Q: The target is the UPF0225 protein ACH61_02400: MHTRAPPRSAGRSRSACHTERMHPADSCPCGSRRHYADCCRPAHLGEEPSPTAERLMRSRFSANVLGSAPYLLASWHPSTRPSRIDLDDDVRWRRLQIVDTVGGGEGDEEGLVEFRASYHSPAGAGLVHERSRFVRETGRWLYLDGEMLGDGS

The starting design is a 72-residue minibinder: QDFSNLSPEEFQAAARRLREEVERLERESPAVPPIALAVLFFAIESFLAGEGDAEDLREYMEAFERLRAKYQ

Predicted starting complex, target first:
């Protein structure tokens, strides 16, 4: 998801620990229709590992919405992790749709999550359609990499 | 901690002290979840690289204090 974000200028003033800015009773940005406190917040605080690849994907989408580059880096597998992530304040993520999953369950060691993520920017509406790979190591899921699945313009 | 009147140099020094405290917590409390420490380390390194402001550093300090209180 995040590895194919639209081109951006370097952003500033992003808080790494955005959990303090969102009220726990707010709807979770990931679109699960649960409160943030009961959905992505425990993962963002490092209190509970995501139990499935899909849950990790949702928490990473929420982190993009909230501007938490540190969470995105911390949940990224070290072998593929970039040295930094520059989040662009001009991109407004809107919705996450989980299209399909292969593996990635609580008993699995690997998983694929195909998703669509819509956004608005000064250039107009856009869409990221990606199939992301996840692996589980030492009891937690980590994002490995992703493949863009089309030019949905 | 009140960071409202610190110079840029003082903010950098405070962030370095916070990094040392996180490193100490990591050594002294192995029960702290690795992802919680990683979030703090990446946040602090971003701040030391010139990203963020006083509000960001305050938030990192508060996140650290919550971890320390829970695991020590």
């Amino acid at each position: 998801m995040h590895t194919r974000a639209p081109p951006r200028s370097a952003g500033r003033s992003r808080s790494a620990c955005h959990t303090e800015r969102m009220h726990p009773a707010d709807s979770c940005p990931c679109g699960s229709r649960r409160h943030y406190a009961d959905c992505c917040r425990p993962a963002h605080l490092g209190e509970e590992p995501s139990p499935t690849a899909e849950r990790l994907m949702r928490s990473r989408f929420s982190a993009n919405v909230l501007g938490s580059a540190p969470y995105l880096l911390a949940s990224w597998h070290p072998s593929t992790r970039p040295s930094r992530i520059d989040l662009d304040d001009d991109v407004r993520w809107r919705r996450l749709q989980i299209v399909d999953t292969v593996g990635g369950g609580e008993g699995d060691e690997e998983g694929l999550v195909e998703f669509r993520a819509s956004y608005h920017s000064p250039a107009g509406a856009g869409l990221v359609h990606e199939r992301s790979r996840f692996v589980r190591e030492t009891g937690r899921w980590l994002y490995l990499d992703g493949e863009m699945l089309g030019d949905g313009s | 901690q009140d960071f409202s009147n610190l110079s840029p140099e003082e903010f950098q020094a405070a962030a370095r002290r916070l990094r040392e405290e996180v490193e100490r917590l990591e050594r002294e409390s192995p029960a702290v979840p690795p992802i919680a420490l990683a979030v703090l380390f990446f946040a602090i390194e971003s701040f030391l690289a010139g990203e963020g402001d006083a509000e960001d550093l305050r938030e990192y300090m508060e996140a650290f204090e919550r971890l320390r209180a829970k695991y020590q």

How does it sit on the target?

A: The structures and binding changes described here are all computed, not measured. On the binder's second helix, Phe42 rests against target Pro70, Leu73, Ala74 and Arg81, and Ile35 against target Ala74 and Arg140. On its third helix, Asp56 and Glu59 form salt bridges with target Arg21, while Tyr60 meets target Cys17.

Q: What does changing binder Tyr60 to Ile do to target engagement?

A: Much stronger engagement is predicted. Ile60 gives up target Cys17 and only grazes Ser15 and Ala16. The binder shifts, however, bringing its Ser46 and Glu51 to target Ser15 and its Asp56 to target Ala16. The smaller side chain may let it settle against this loop. This variant becomes the running best.

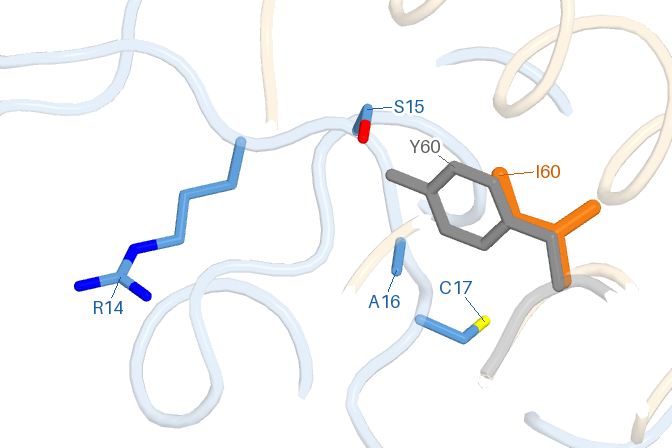
Binder Tyr60 to Ile, with the old side chain gray, the new one orange, and target Arg14, Ser15, Ala16 and Cys17 blue. Only one of the repeated predictions is pictured each time, with dashes for its possible hydrogen bonds; the discussion ignores those that don't recur across predictions.

Q: How would binder Gly52 to Met change engagement?

A: It is predicted to weaken it greatly. Glycine skims target Ser15, whereas methionine leans on Ala16. The binder moves, and its Glu51 loses a backbone hydrogen bond to target Ser15. This binder loop may need glycine's small size or flexibility.

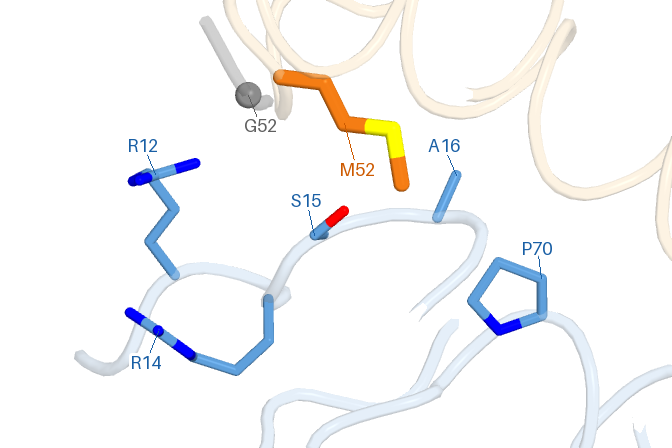
Binder Gly52 to Met, with target Arg14, Ser15 and Ala16.

Q: Would binder Asp56 to Asn hurt how it sticks?

A: Yes, it is predicted to hurt badly. Aspartate touches target Ala16 and pairs with Arg21, while asparagine keeps no stable contact and the pose changes. Their similar size suggests that the charge matters.

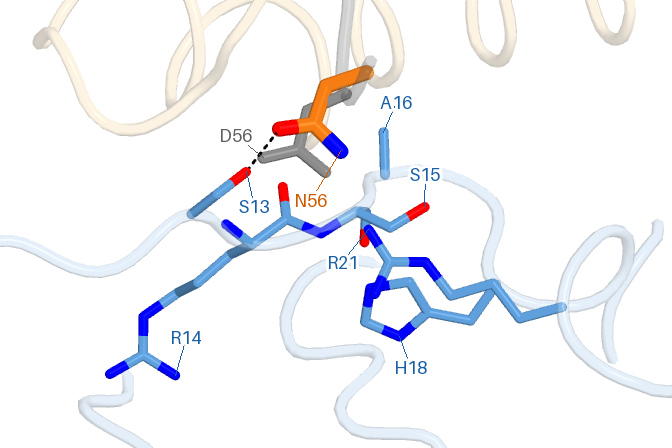
Binder Asp56 to Asn, with target Ala16, His18 and Arg21.

Q: What is the outcome of binder Ile60 to Val?

A: A reduction in predicted binding. Valine sits against target Ala16, which isoleucine only brushes, but binder Glu51 loses its hydrogen bond to target Ser15. Shrinking this side chain seems to help only up to a point, and Ile60 stays.

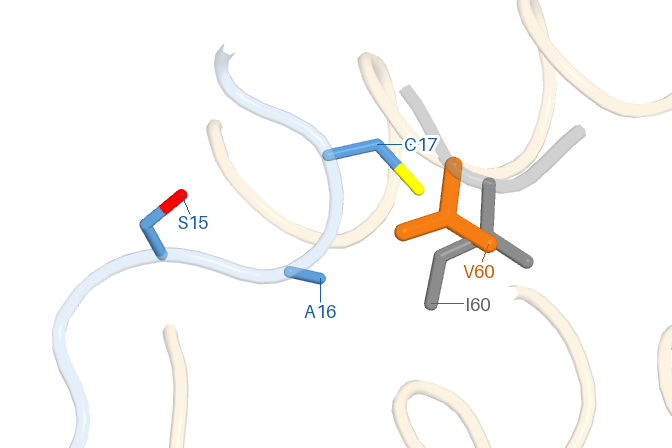
Binder Ile60 to Val, with target Ser15, Ala16 and Cys17.

Q: Does binder Asp56 to Leu make it stick better?

A: No, modelled binding is far worse. The contacts with target Ala16 and Arg21 disappear as the binder shifts. Leucine branches like aspartate, but offers arginine no charge to pair with.

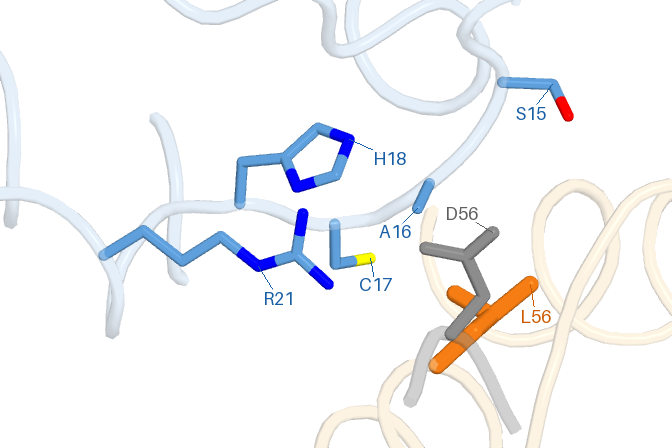
Binder Asp56 to Leu, with target Ala16, Cys17 and Arg21.

Q: How does binder Phe42 to Ile affect complex formation?

A: It is predicted to be strongly disfavored. Isoleucine retains target Pro70, Leu73 and Ala74 but loses Arg81. The ring's reach and flat face probably suit this patch better than a short, branched side chain.

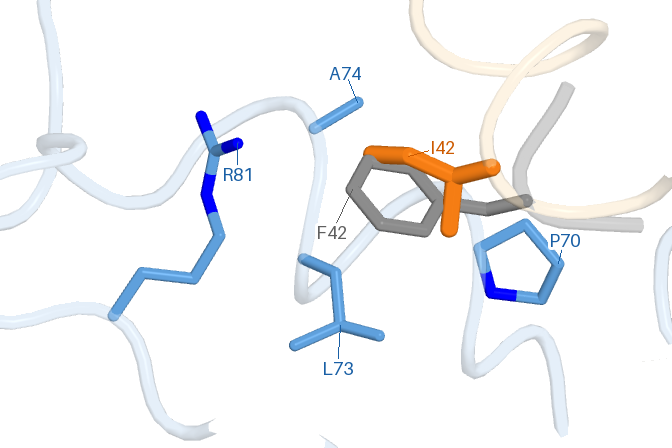
Binder Phe42 to Ile, with target Pro70, Leu73, Ala74 and Arg81.

Q: What is the consequence of binder Phe42 to Met?

A: Much weaker engagement is expected. This variant cannot be placed reliably on the target, so its contacts are unknown. Together with the isoleucine result, it suggests that being hydrophobic is not enough here.

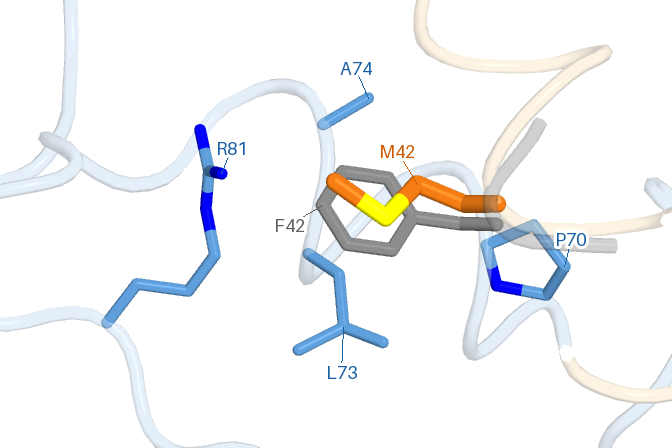
Binder Phe42 to Met, with target Pro70, Leu73, Ala74 and Arg81.

Q: How would binder Phe47 to Leu alter engagement?

A: It weakens predicted engagement. A glancing contact with target Ser15 goes, as does the salt bridge from binder Asp56 to target Arg21. The ring may help indirectly, by positioning other binder residues.

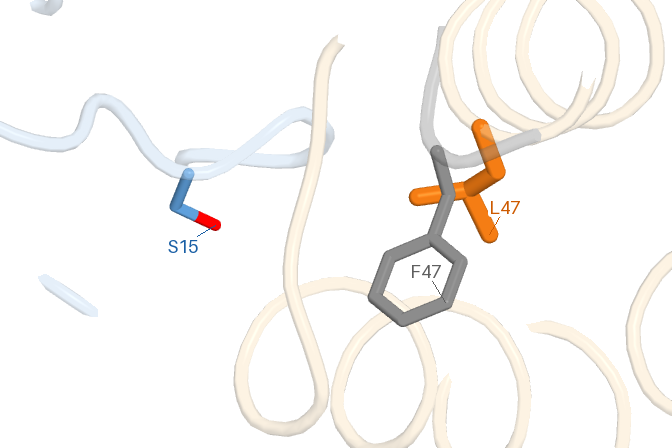
Binder Phe47 to Leu, with target Ser15.

Q: Would binder Ala43 to Met hurt binding?

A: Yes, a large loss is predicted. Alanine lies against target Pro70, where a long side chain may not fit. That remains an inference, since no dependable bound arrangement emerges for the variant.

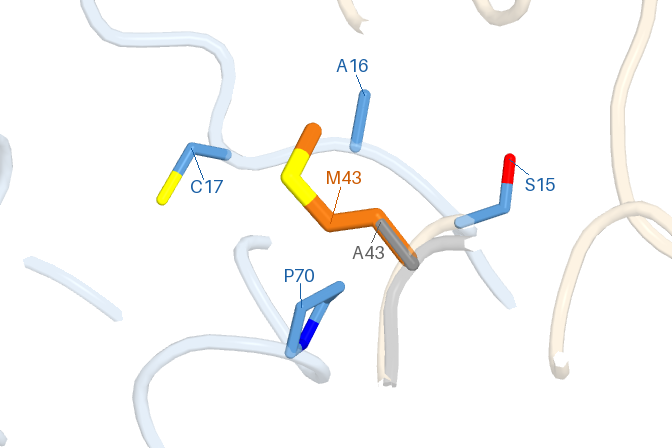
Binder Ala43 to Met, laid onto the earlier design's pose, with target Ser15, Ala16, Cys17 and Pro70.

Q: What comes of binder Pro33 to Glu?

A: A large reduction in computed binding. Both residues touch target Gly46, but the binder moves and its Glu51 and Glu59 lose contacts with target Ser15 and Ala16, respectively. Proline's rigidity may hold the loop leading into the second helix in shape.

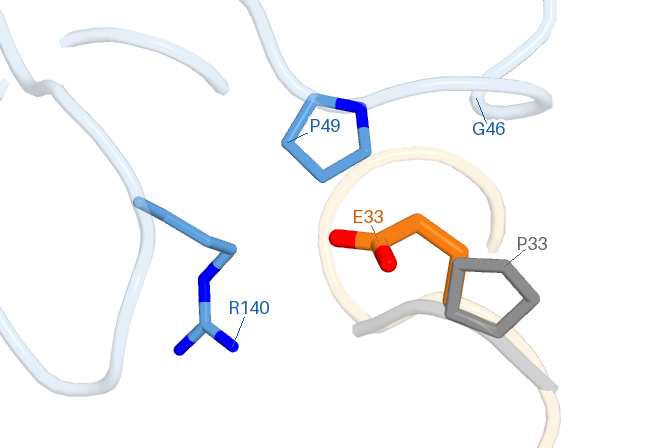
Binder Pro33 to Glu, with target Gly46, Pro49 and Arg140.

Q: Does binder Asp56 to Ile improve its grip?

A: No, predicted binding is worse. In a shifted pose, isoleucine merely brushes target Arg14, leaving Ala16 and Arg21. The penalty is milder than with asparagine or leucine, but again points to the missing charge.

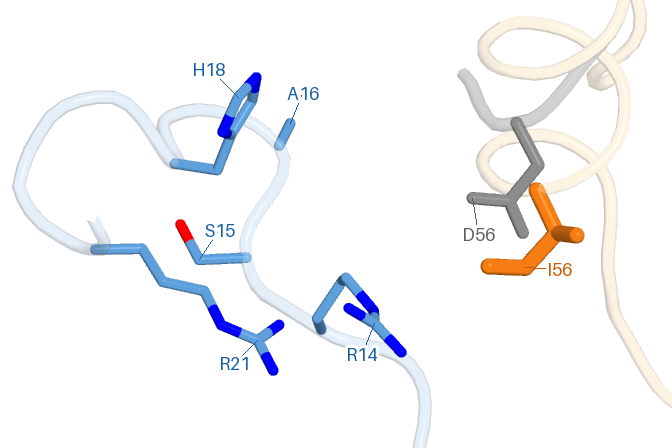
Binder Asp56 to Ile, with target Arg14, Ala16 and Arg21.

Q: What does binder Pro33 to Ala mean for complex formation?

A: It is predicted to be heavily disfavored. Alanine lets go of target Gly46, and the displaced binder loses contacts with target Ser15 and Ala16. Glutamate keeps the Gly46 contact and also fares poorly, so proline's backbone constraint is the likelier explanation.

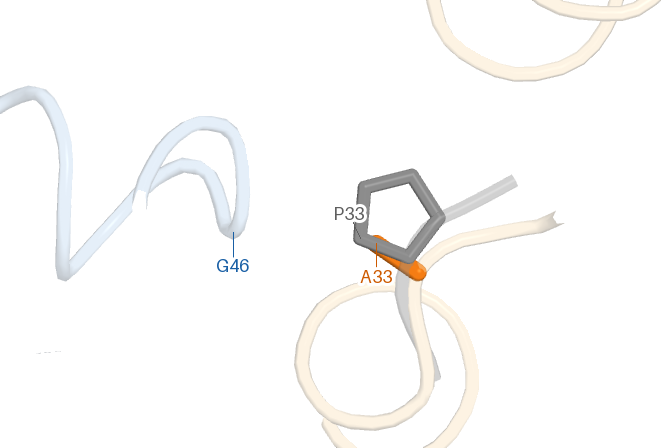
Binder Pro33 to Ala, with target Gly46.

Q: What does binder Ile35 to Phe do to engagement?

A: Much stronger engagement is predicted. In the running best, isoleucine touches target Ser75 and Arg140. Phenylalanine keeps Arg140 and reaches target Ala43, Gly46, Glu48 and Pro49, plausibly because its broad ring covers more surface.

The pose shifts too. Binder Val39 meets target Leu45 and Gly46, and binder Glu59 pairs with target Arg41, while binder Pro33, Ala38 and Ala43 lose contacts. Phe35 joins Ile60 in the new running best.

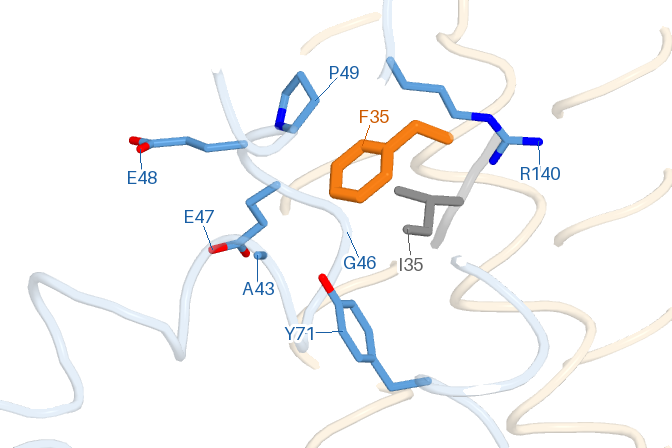
Binder Ile35 to Phe, with target Ala43, Gly46, Glu48, Pro49 and Arg140.

Q: How would binder Asp53 to His change engagement?

A: It leaves predicted engagement about the same. Aspartate's salt bridge with target Arg21 gives way to packing against target Ala16 and Cys17 and a hydrogen bond to the Ala16 backbone. The exchange seems roughly even, and the edit is not carried forward.

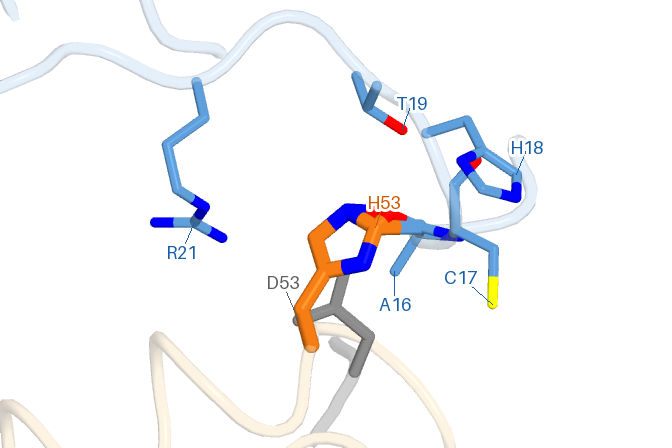
Binder Asp53 to His, with target Ala16, Cys17 and Arg21.

Q: Would binder Phe35 to Asn hurt how it sticks?

A: Yes, it is expected to hurt severely. The variant's placement is too uncertain to assign contacts. A small polar amide presumably cannot replace a ring spanning the patch around target Ala43, Pro49 and Arg140.

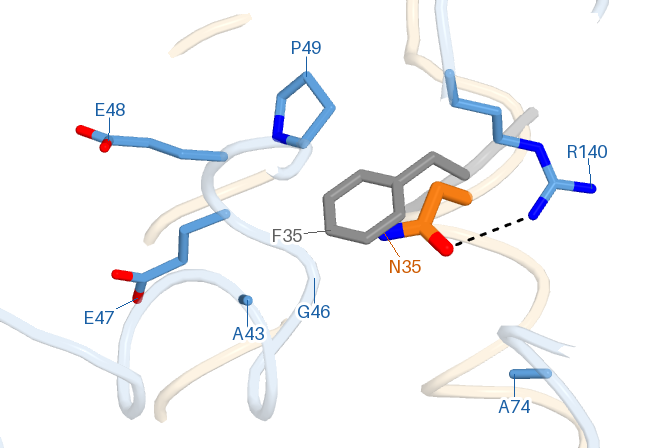
Binder Phe35 to Asn, with target Ala43, Gly46, Pro49 and Arg140.

Q: What is the binding outcome of binder Glu59 to Gly?

A: A predicted reduction. Glutamate pairs with target Arg41 and rests on Leu45, whereas glycine only grazes target Cys17. Binder Phe35 also slides from target Ala43, Glu48 and Pro49 toward Ala74 and Ser75. The salt bridge may steady the pose, and glycine may also loosen the helix.

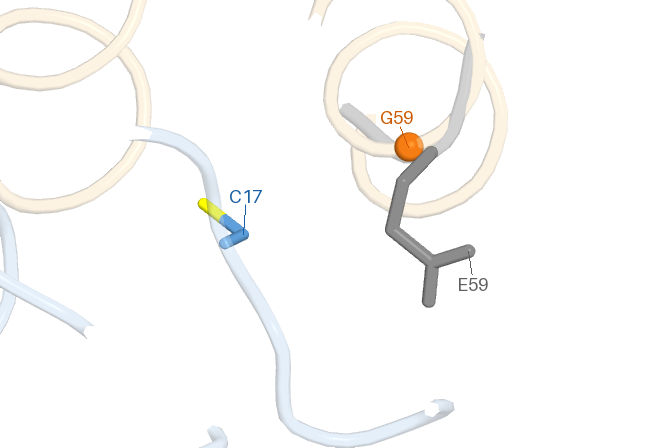
Binder Glu59 to Gly, with the old binder laid onto the new pose and target Cys17 shown.

Q: Which design is best overall?

A: The one carrying Tyr60 to Ile and Ile35 to Phe. It is predicted to bind far better than the start, with a confidently modelled interface.

Its sequence is: QDFSNLSPEEFQAAARRLREEVERLERESPAVPPFALAVLFFAIESFLAGEGDAEDLREIMEAFERLRAKYQ

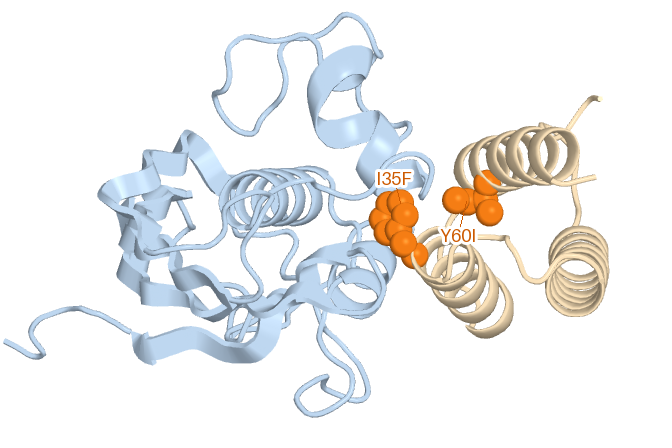
The final complex, with the target pale blue, the binder pale orange, and the edited binder side chains Phe35 and Ile60 as orange spheres.

Q: What does this target want from a binder?

A: The predictions favor aromatic anchors on the binder's second helix: Phe35 against the target patch around Gly46, Pro49 and Arg140, and Phe42 against target Pro70, Leu73, Ala74 and Arg81. Between them, binder Val39 adds hydrophobic contact with target Leu45 and Tyr71.

They also favor acidic residues on the third helix. Binder Glu59 pairs with target Arg41. Binder Asp56 beats every replacement tried in the earlier pose, and in the final one meets target Cys17 and His18. Binder position 60 does best with isoleucine, while 53 accepts aspartate or histidine.

The predictions argue against replacing either ring, removing those helix charges or trimming binder Phe47. Judging from the earlier pose, they also discourage bulk at binder Ala43 or Gly52, and giving up the rigidity of binder Pro33.